Q: The target is Alpha-Rep4 from Methanothrix: MKIGWSETVLAMSLGLIGDPRAVDPLIEALNDENEWVRLNAAKALGEINDPRTIKPLVEAMDDNNVDVREAVREALEKLGAD

The starting antibody Fv, numbered sequentially along each chain, is: VH: QVQLQHSGGGLEQPGGSLRISCAASGFTFSKGAMSWVRQAPGKGLQWVSTIRKDGSETHYADSVRGRFTVSRDTSKNMVYLQMNSLRVEDTALYYCVKSIGDYLFWGQGTLVTVSS VL: DIQMTQSPATLSVSPGETVTLSCRASQSVSNKVAWYRHKAGQAPMILVSGASYLDSGAPARFSGSGYGTEFTLTITSLQSEDFAVYYCLQNSGGRLTFGQGTKVEVK

Structure prediction before any mutation:
């Protein structure tokens, strides 16, 4: 079930400040048809220190869009840095 | 998609040396953590070594410190384990592991046998 | 220097039973514990990460809980593929520590 655009933007904002309430909606956003939604979801997930984010981000590494793949790689590097 | 391809392995005598290697594909972390984990016959999983960053940070289990050296070639996305002064108790299936927190991606393992 | 201690070492149970496996850390690891199922001849399979988050590839009969030093894995309605060895794991700065394993075997 897809979340709406407004909910997606809110989840991205919460994620960028590291709020774990954003995890589930951001994971869903990684499958959005819009590449900008997927890219920003990946960036936001990288700011949340929550193990639920790891597998969905790894699966997103094969995204068809090069900018999304780069955002996913950067997010995973942030999560793996500790 | 994330794949860890092993090479090397084989039979050695106690006191001998062997090098095993692992090629990673499906991710491009130049500074990500790569680990070696082994399982001796009839035993549990045992962490052996980890290399982090560009190769500047290495960690070893006490049982292998001073005998094993982990290294990497980040341009080829390769990790190596140089095993010197081998002992019979080093006989094990050696897994190459990519770790992100408590989530591990496992290779299929390569067998190292140390026997007279 | 974190030790992970699993109990029991072996469980002898029948298919369809519910079992609970325990893992204790020697110092707090927050929720940063994963559970793996390891069948001979295969790489370990992740079941649970972050103490309680079921992996998307893991059967729904698995669940985990815990925080700090005490962690559990529960398997409801145990299936034939669940007879295996189970490991808890934590990662501290690249030093991976596995519990010694719990072997679940058929009674």
């Amino acid at each position: 079930m897809k979340i709406g655009w407004s909910e997606t933007v809110l989840a991205m904002s919460l994620g960028l400040i590291g709020d774990p309430r954003a995890v589930d909606p951001l994971i869903e956003a990684l499958n959005d048809e819009n590449e900008w939604v997927r890219l920003n979801a990946a960036k936001a997930l990288g700011e949340i220190n929550d193990p639920r984010t790891i597998k969905p981000l790894v699966e997103a590494m094969d995204d068809n869009n090069v900018d999304v793949r780069e955002a996913v790689r950067e997010a995973l590097e942030k999560l793996g840095a500790d | 998609q994330v794949q860890l391809q092993h090479s090397g392995g084989g039979l050695e005598q106690p006191g001998g040396s062997l090098r095993i290697s692992c090629a990673a594909s499906g991710f491009t972390f130049s500074k990500g953590a790569m680990s070696w984990v082994r399982q001796a016959p009839g035993k549990g999983l045992q962490w052996v070594s980890t290399i982090r960053k560009d190769g500047s940070e290495t960690h070893y289990a006490d049982s292998v410190r001073g005998r094993f050296t982990v290294s990497r070639d980040t341009s080829k996305n390769m990790v190596y384990l140089q095993m010197n002064s081998l002992r019979v108790e080093d006989t094990a299936l050696y897994y190459c592991v990519k770790s992100i927190g408590d989530y591990l991606f496992w290779g299929q393992g390569t067998l190292v046998t140390v026997s007279s | 220097d974190i030790q992970m201690t699993q109990s029991p070492a072996t469980l002898s149970v029948s298919p369809g039973e519910t079992v609970t496996l325990s893992c204790r850390a020697s110092q707090s690891v927050s929720n940063k514990v994963a559970w793996y199922r390891h069948k001979a001849g295969q790489a370990p399979m992740i079941l649970v990460s972050g103490a309680s988050y079921l992996d998307s590839g893991a059967p729904a009969r698995f669940s985990g809980s815990g925080y700090g030093t005490e962690f559990t894995l529960t398997i409801t309605s145990l299936q034939s593929e669940d007879f295996a060895v189970y490991y808890c794991l934590q990662n501290s700065g690249g030093r991976l520590t596995f519990g010694q394993g719990t072997k679940v075997e058929v009674k």

A: All structures and effects described here come from a prediction model and may not reflect real binding.

Q: With H: and L: marking the binder's heavy and light chains, and target residues unprefixed, what does H:G101->L do to the interaction?

A: It is predicted to tighten it. The starting design has no reliable placement, whereas this candidate settles with H:L101, in CDR-H3, against N49, D50, P51 and I54. Leucine probably supplies a nonpolar anchor that glycine lacks. This becomes the template, the best design so far.

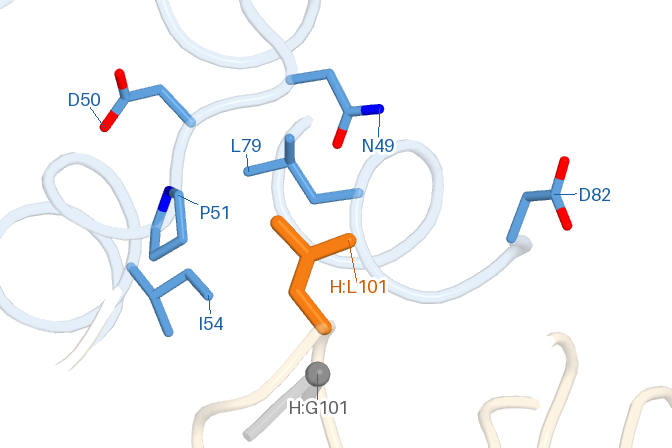
H:G101->L near N49, D50, P51 and I54, with the old side chain gray, the new one orange and target residues blue. Here and below, any dashes link polar atoms that lie close in one sampled model; a bond that most other predictions lack is treated as absent in the text.

Q: Do H:G32->S and L:K32->N together make the binder stick better?

A: No, predicted binding is far worse. In the template, CDR-H1's H:G32 makes no steady contact and CDR-L1's L:K32 only grazes N49 and P51. The candidate cannot be placed reliably, which such light contacts do not explain.

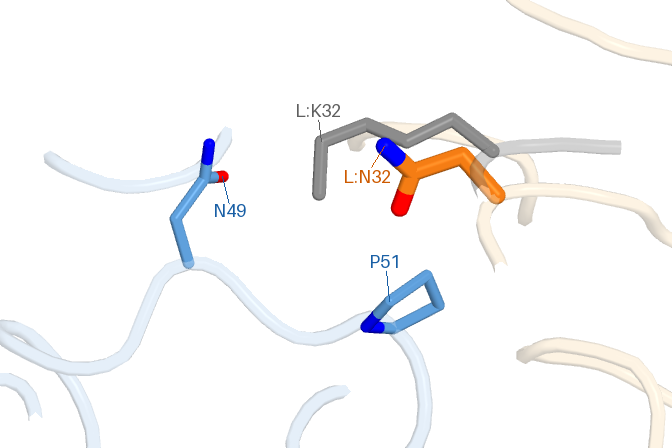
L:K32->N beside N49 and P51.

Q: Rank H:F27->L plus H:D102->L against the template.

A: The variant appears stronger in the model and becomes the template. In CDR-H1, H:F27 only brushes M61, but leucine nestles against M61, R73, L76 and E77, perhaps fitting better than the rigid ring. In CDR-H3, position H:102 gives up its contact with P51. Elsewhere, H:V2 reaches M61, H:T28 makes a backbone hydrogen bond to E77, and H:R52 forms a salt bridge with D82. Neither substitution can be credited alone.

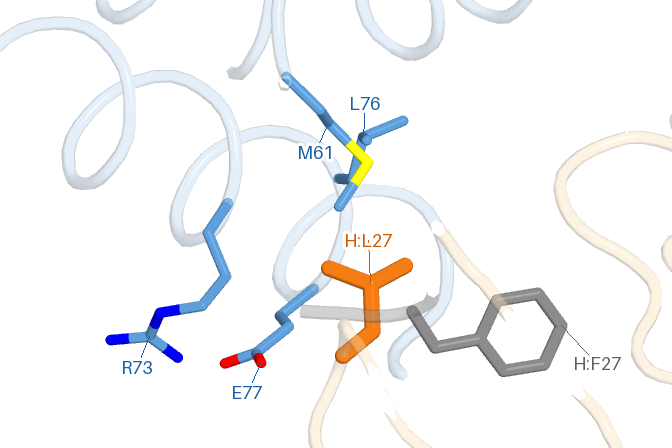
H:F27->L among M61, R73, L76 and E77.

Q: Is H:L101->N with L:Y53->D a gain-of-affinity pair?

A: No, predicted affinity drops sharply, and no dependable pose remains. The pair replaces both the leucine lying against P51 and I54 and the CDR-L2 tyrosine resting on R52, so either could be responsible.

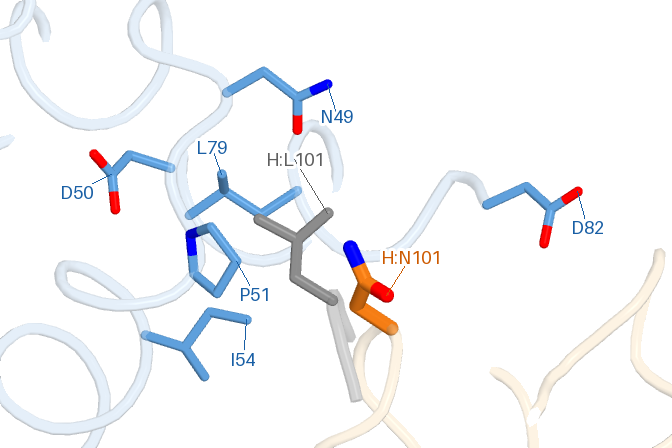
H:L101->N near N49, D50, P51 and I54.

Q: What does H:L101->N do by itself?

A: It greatly loosens the modelled interaction. Asparagine is close to leucine in size but polar, and only skims N49, I54, L79 and G80. Contacts from H:V2 to M61, H:L27 to R73 and H:T28 to E77 also disappear, suggesting that nonpolar packing here steadies the wider interface.

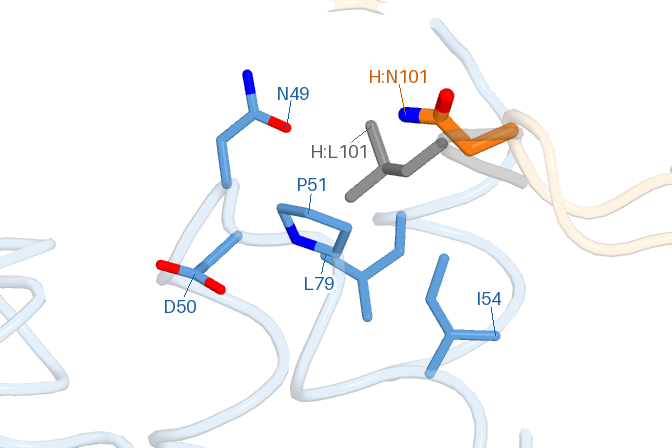
H:L101->N beside N49, P51, I54 and L79.

Q: Does H:I100->S with H:Y103->W improve binding?

A: No, it is expected to be much worse, with no reliable placement. In the template's CDR-H3, H:I100 sits against I54, L79 and G80, and H:Y103 against I54 and K55. Serine removes nonpolar surface and tryptophan may crowd the helix, but their effects cannot be separated.

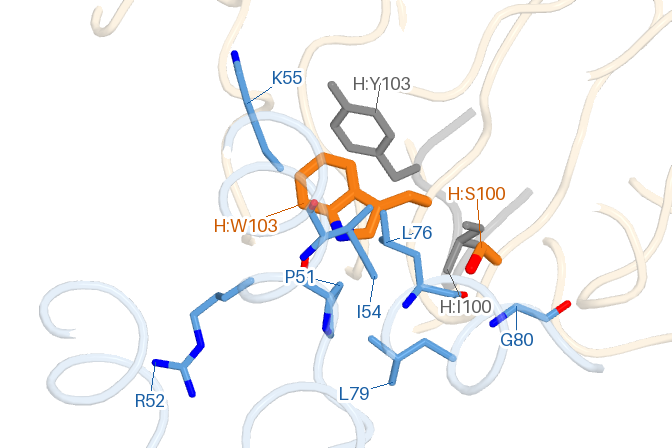
H:I100->S and H:Y103->W laid onto the template's pose, near I54, K55, L79 and G80.

Q: Which binds more strongly, the template or H:G32->A with H:L101->S?

A: The template, by a wide predicted margin; the candidate finds no convincing pose. Serine, like asparagine, probably cannot replace leucine's packing on P51 and I54. Alanine may also intrude where H:G32 grazes G80 and A81.

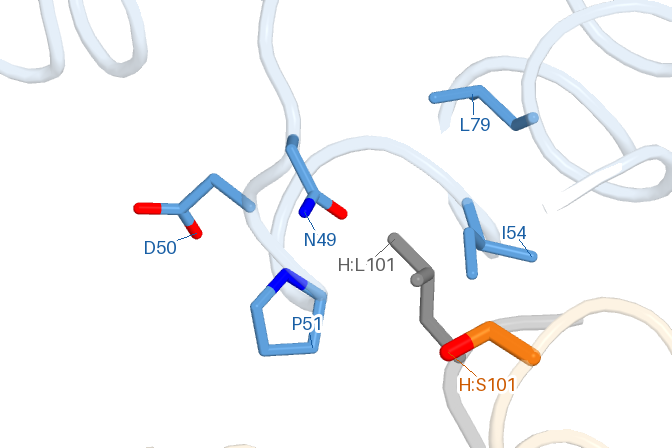
H:L101->S near N49, D50, P51 and I54.

Q: Is H:T28->S a gain-of-affinity substitution?

A: Yes, predicted affinity improves, making this the template. The CDR-H1 residue keeps its backbone hydrogen bond to E77, while H:A33 gains one to D82 and H:Q1 loses its hydrogen bond to D62. Dropping threonine's methyl may let the loop settle differently, though the local contact does not explain the gain.

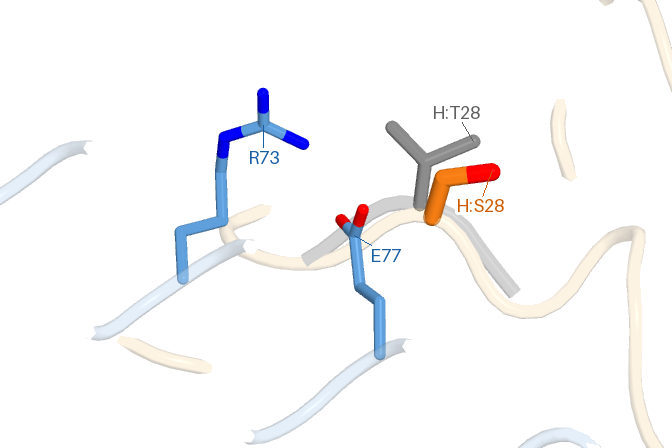
H:T28->S beside R73 and E77.

Q: What does L:V33->L do to the interaction?

A: Nothing notable; the modelled interaction holds. Neither side chain at this CDR-L1 position steadily touches the target, and the template keeps valine.

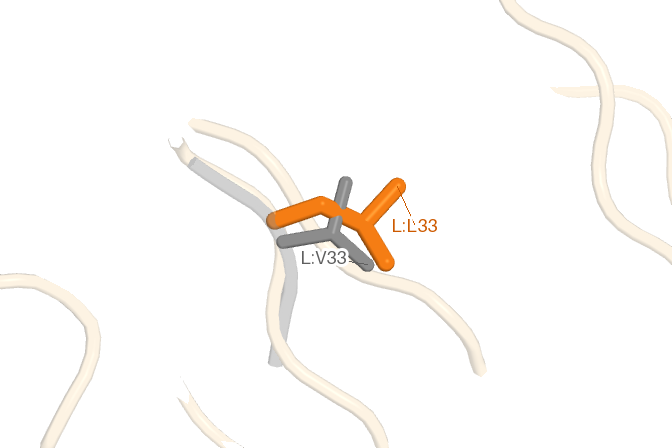
L:V33->L, with no target residue close enough to draw.

Q: Does the binder stick better with H:K31->Q and L:Y53->D?

A: No, predicted binding worsens. In CDR-H1, glutamine leans on A81, which lysine only grazes, and H:F105 reaches I54, but H:A33 loses its bond to D82. L:D53 still touches R52, yet brings negative charge close to D50. That repulsion may contribute, as may losing lysine's positive charge.

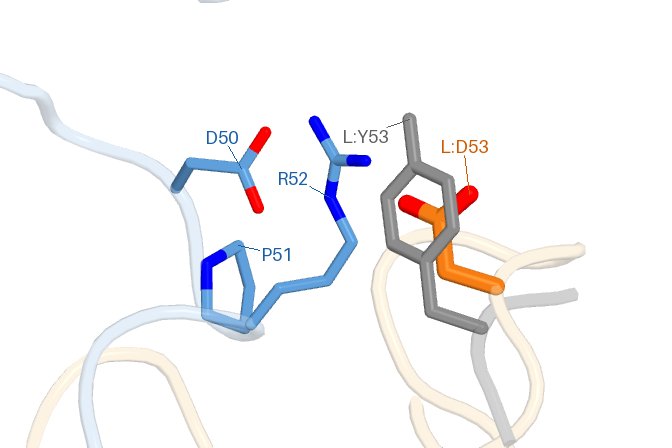
L:Y53->D beside D50, P51 and R52.

Q: How does H:I100->F with L:Y53->D rank?

A: The template is predicted to bind more strongly. Phenylalanine adds L76 to isoleucine's contacts, and L:D53 now forms a salt bridge with R52, though it remains near D50. H:A33 and L:N91 gain contacts around G80 and D82, but H:V2 leaves M61, and H:L27 and H:S28 leave E77. Added contacts in one area seem to cost the grip in another.

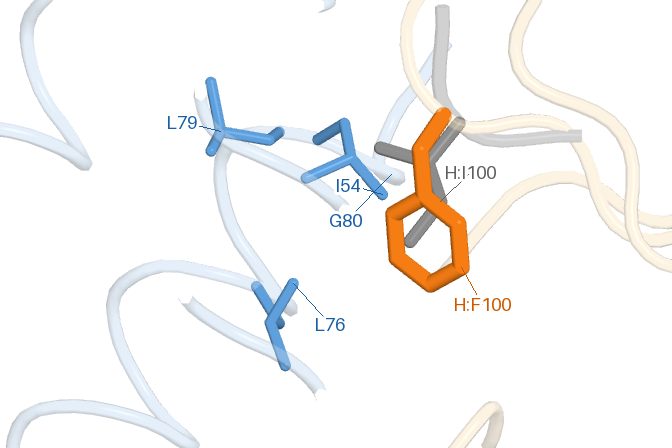
H:I100->F among I54, L76, L79 and G80.

Q: Is H:F105->V with L:S49->G a gain in affinity?

A: No, computed affinity falls steeply and the pose becomes uncertain. In the template, CDR-H3's H:F105 rests on V58 and the framework's L:S49 on P51. Shrinking both plausibly leaves gaps, though either might dominate.

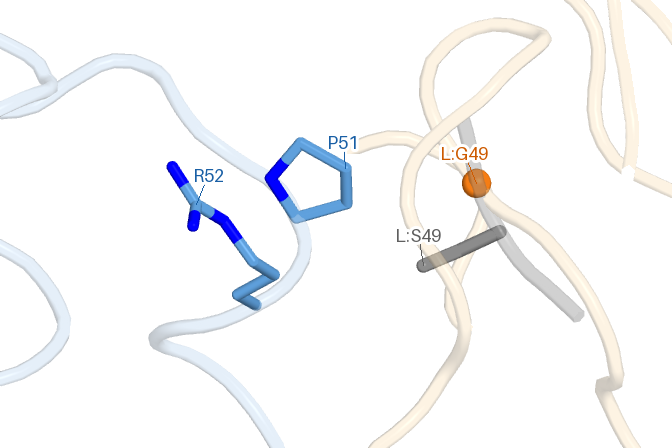
L:S49->G beside P51 and R52.

Q: What do H:K31->R and L:R95->L do to the interaction?

A: They tighten it in the model, and both enter the template. Where lysine only grazes A81, H:R31 packs against it, forms a salt bridge with E74 and makes a backbone-to-backbone hydrogen bond with D82. CDR-L3's L:95 has no steady contact before or after. Arginine's reach is an attractive explanation, but an indirect light-chain effect remains possible.

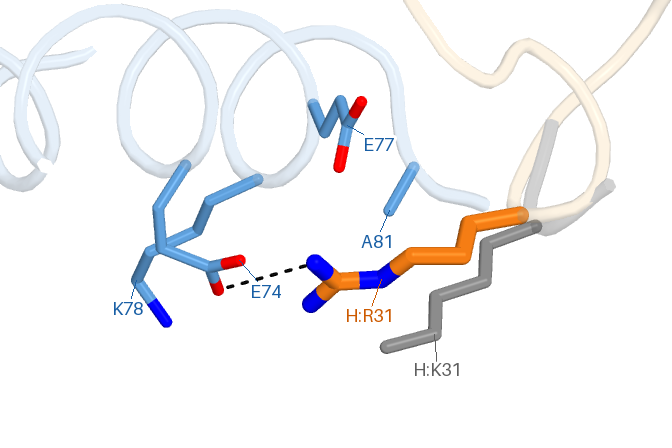
H:K31->R near E74, E77, K78 and A81.

Q: Does H:G32->S alone help the binder stick?

A: No, it weakens predicted binding. Glycine lightly touches G80, A81 and D82, while serine hydrogen-bonds to G80's backbone. That bond apparently does not repay the change, perhaps because the loop needs glycine's compactness or flexibility. This also fits the earlier candidates with serine or alanine here.

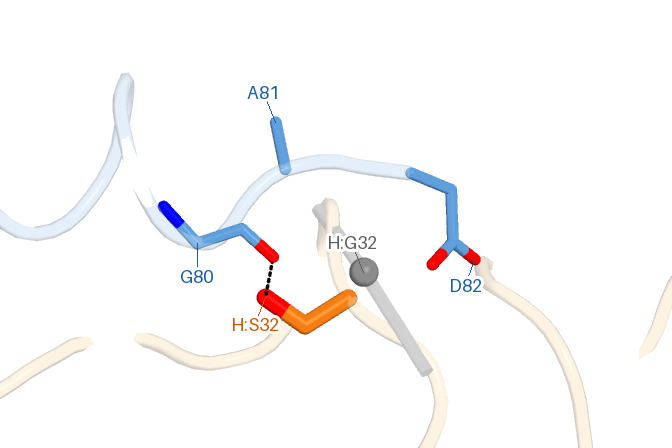
H:G32->S beside G80, A81 and D82.

Q: Rank H:G26->Q against the template.

A: The template is expected to bind more strongly. Both residues only brush M61 and R73, so contacts do not explain the loss. Glycine may permit a CDR-H1 turn that glutamine strains.

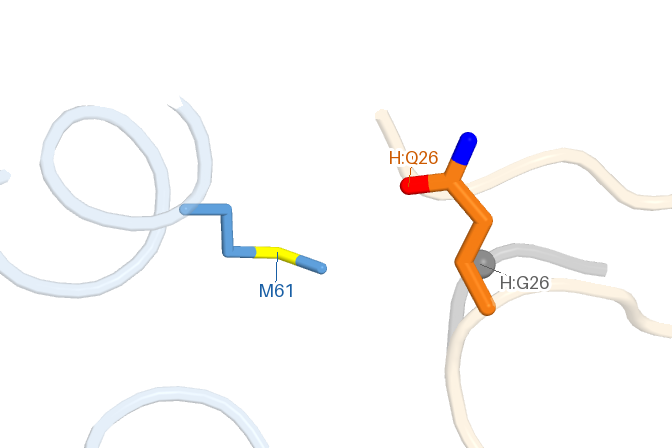
H:G26->Q near M61.

Q: Is L:Y53->W a gain-of-affinity substitution?

A: No, predicted affinity is essentially unchanged. Tryptophan keeps tyrosine's contact with R52 and spreads onto D50 and P51, while H:Q1 regains its bond to D62. Either aromatic ring seems adequate, so tyrosine stays.

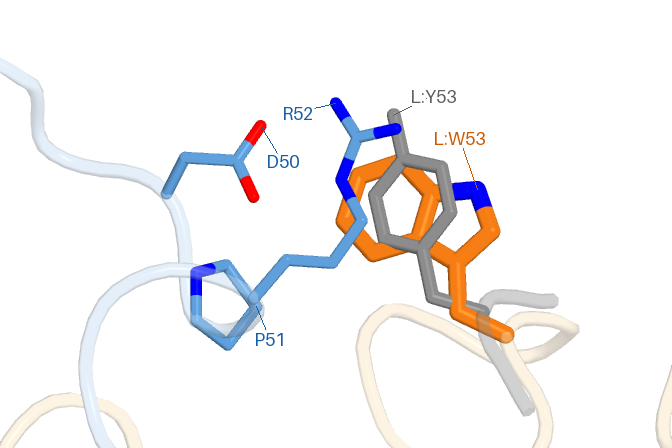
L:Y53->W beside D50, P51 and R52.

Q: Which design is best overall?

A: It carries H:F27->L, H:T28->S, H:K31->R, H:G101->L, H:D102->L and L:R95->L, has a confidently modelled interface, and is predicted to bind far better than the start.

Its sequence is: VH: QVQLQHSGGGLEQPGGSLRISCAASGLSFSRGAMSWVRQAPGKGLQWVSTIRKDGSETHYADSVRGRFTVSRDTSKNMVYLQMNSLRVEDTALYYCVKSILLYLFWGQGTLVTVSS VL: DIQMTQSPATLSVSPGETVTLSCRASQSVSNKVAWYRHKAGQAPMILVSGASYLDSGAPARFSGSGYGTEFTLTITSLQSEDFAVYYCLQNSGGLLTFGQGTKVEVK

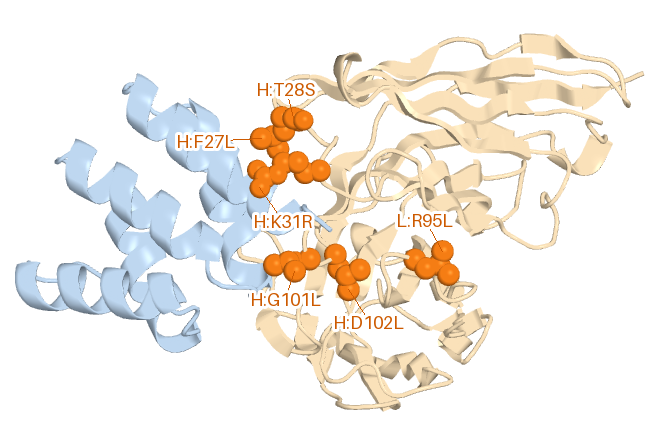
The final complex, with the target pale blue, the binder pale orange and side chains differing from the start as orange spheres.

Q: What does this target want from a binder?

A: The predictions favor nonpolar packing along its helices. The clearest case is leucine at H:101, against P51 and I54. Around it, H:I100 covers I54, L79 and G80, the rings of H:Y103 and H:F105 meet K55 and V58, and an aromatic at L:53 rests on R52. H:L27 and H:V2 extend the packing to M61.

The favored design also pairs charges, H:R31 with E74, H:R52 with D82 and L:D55 with K55, while serine at H:28 accompanies backbone bonds from CDR-H1 to E77 and D82.

The predictions argue against polar residues at H:101 and against replacing the glycines at H:26 and H:32. More tentatively, since these changes appear only in pairs, avoid negative charge near D50 and smaller side chains at H:100, H:105 or L:49.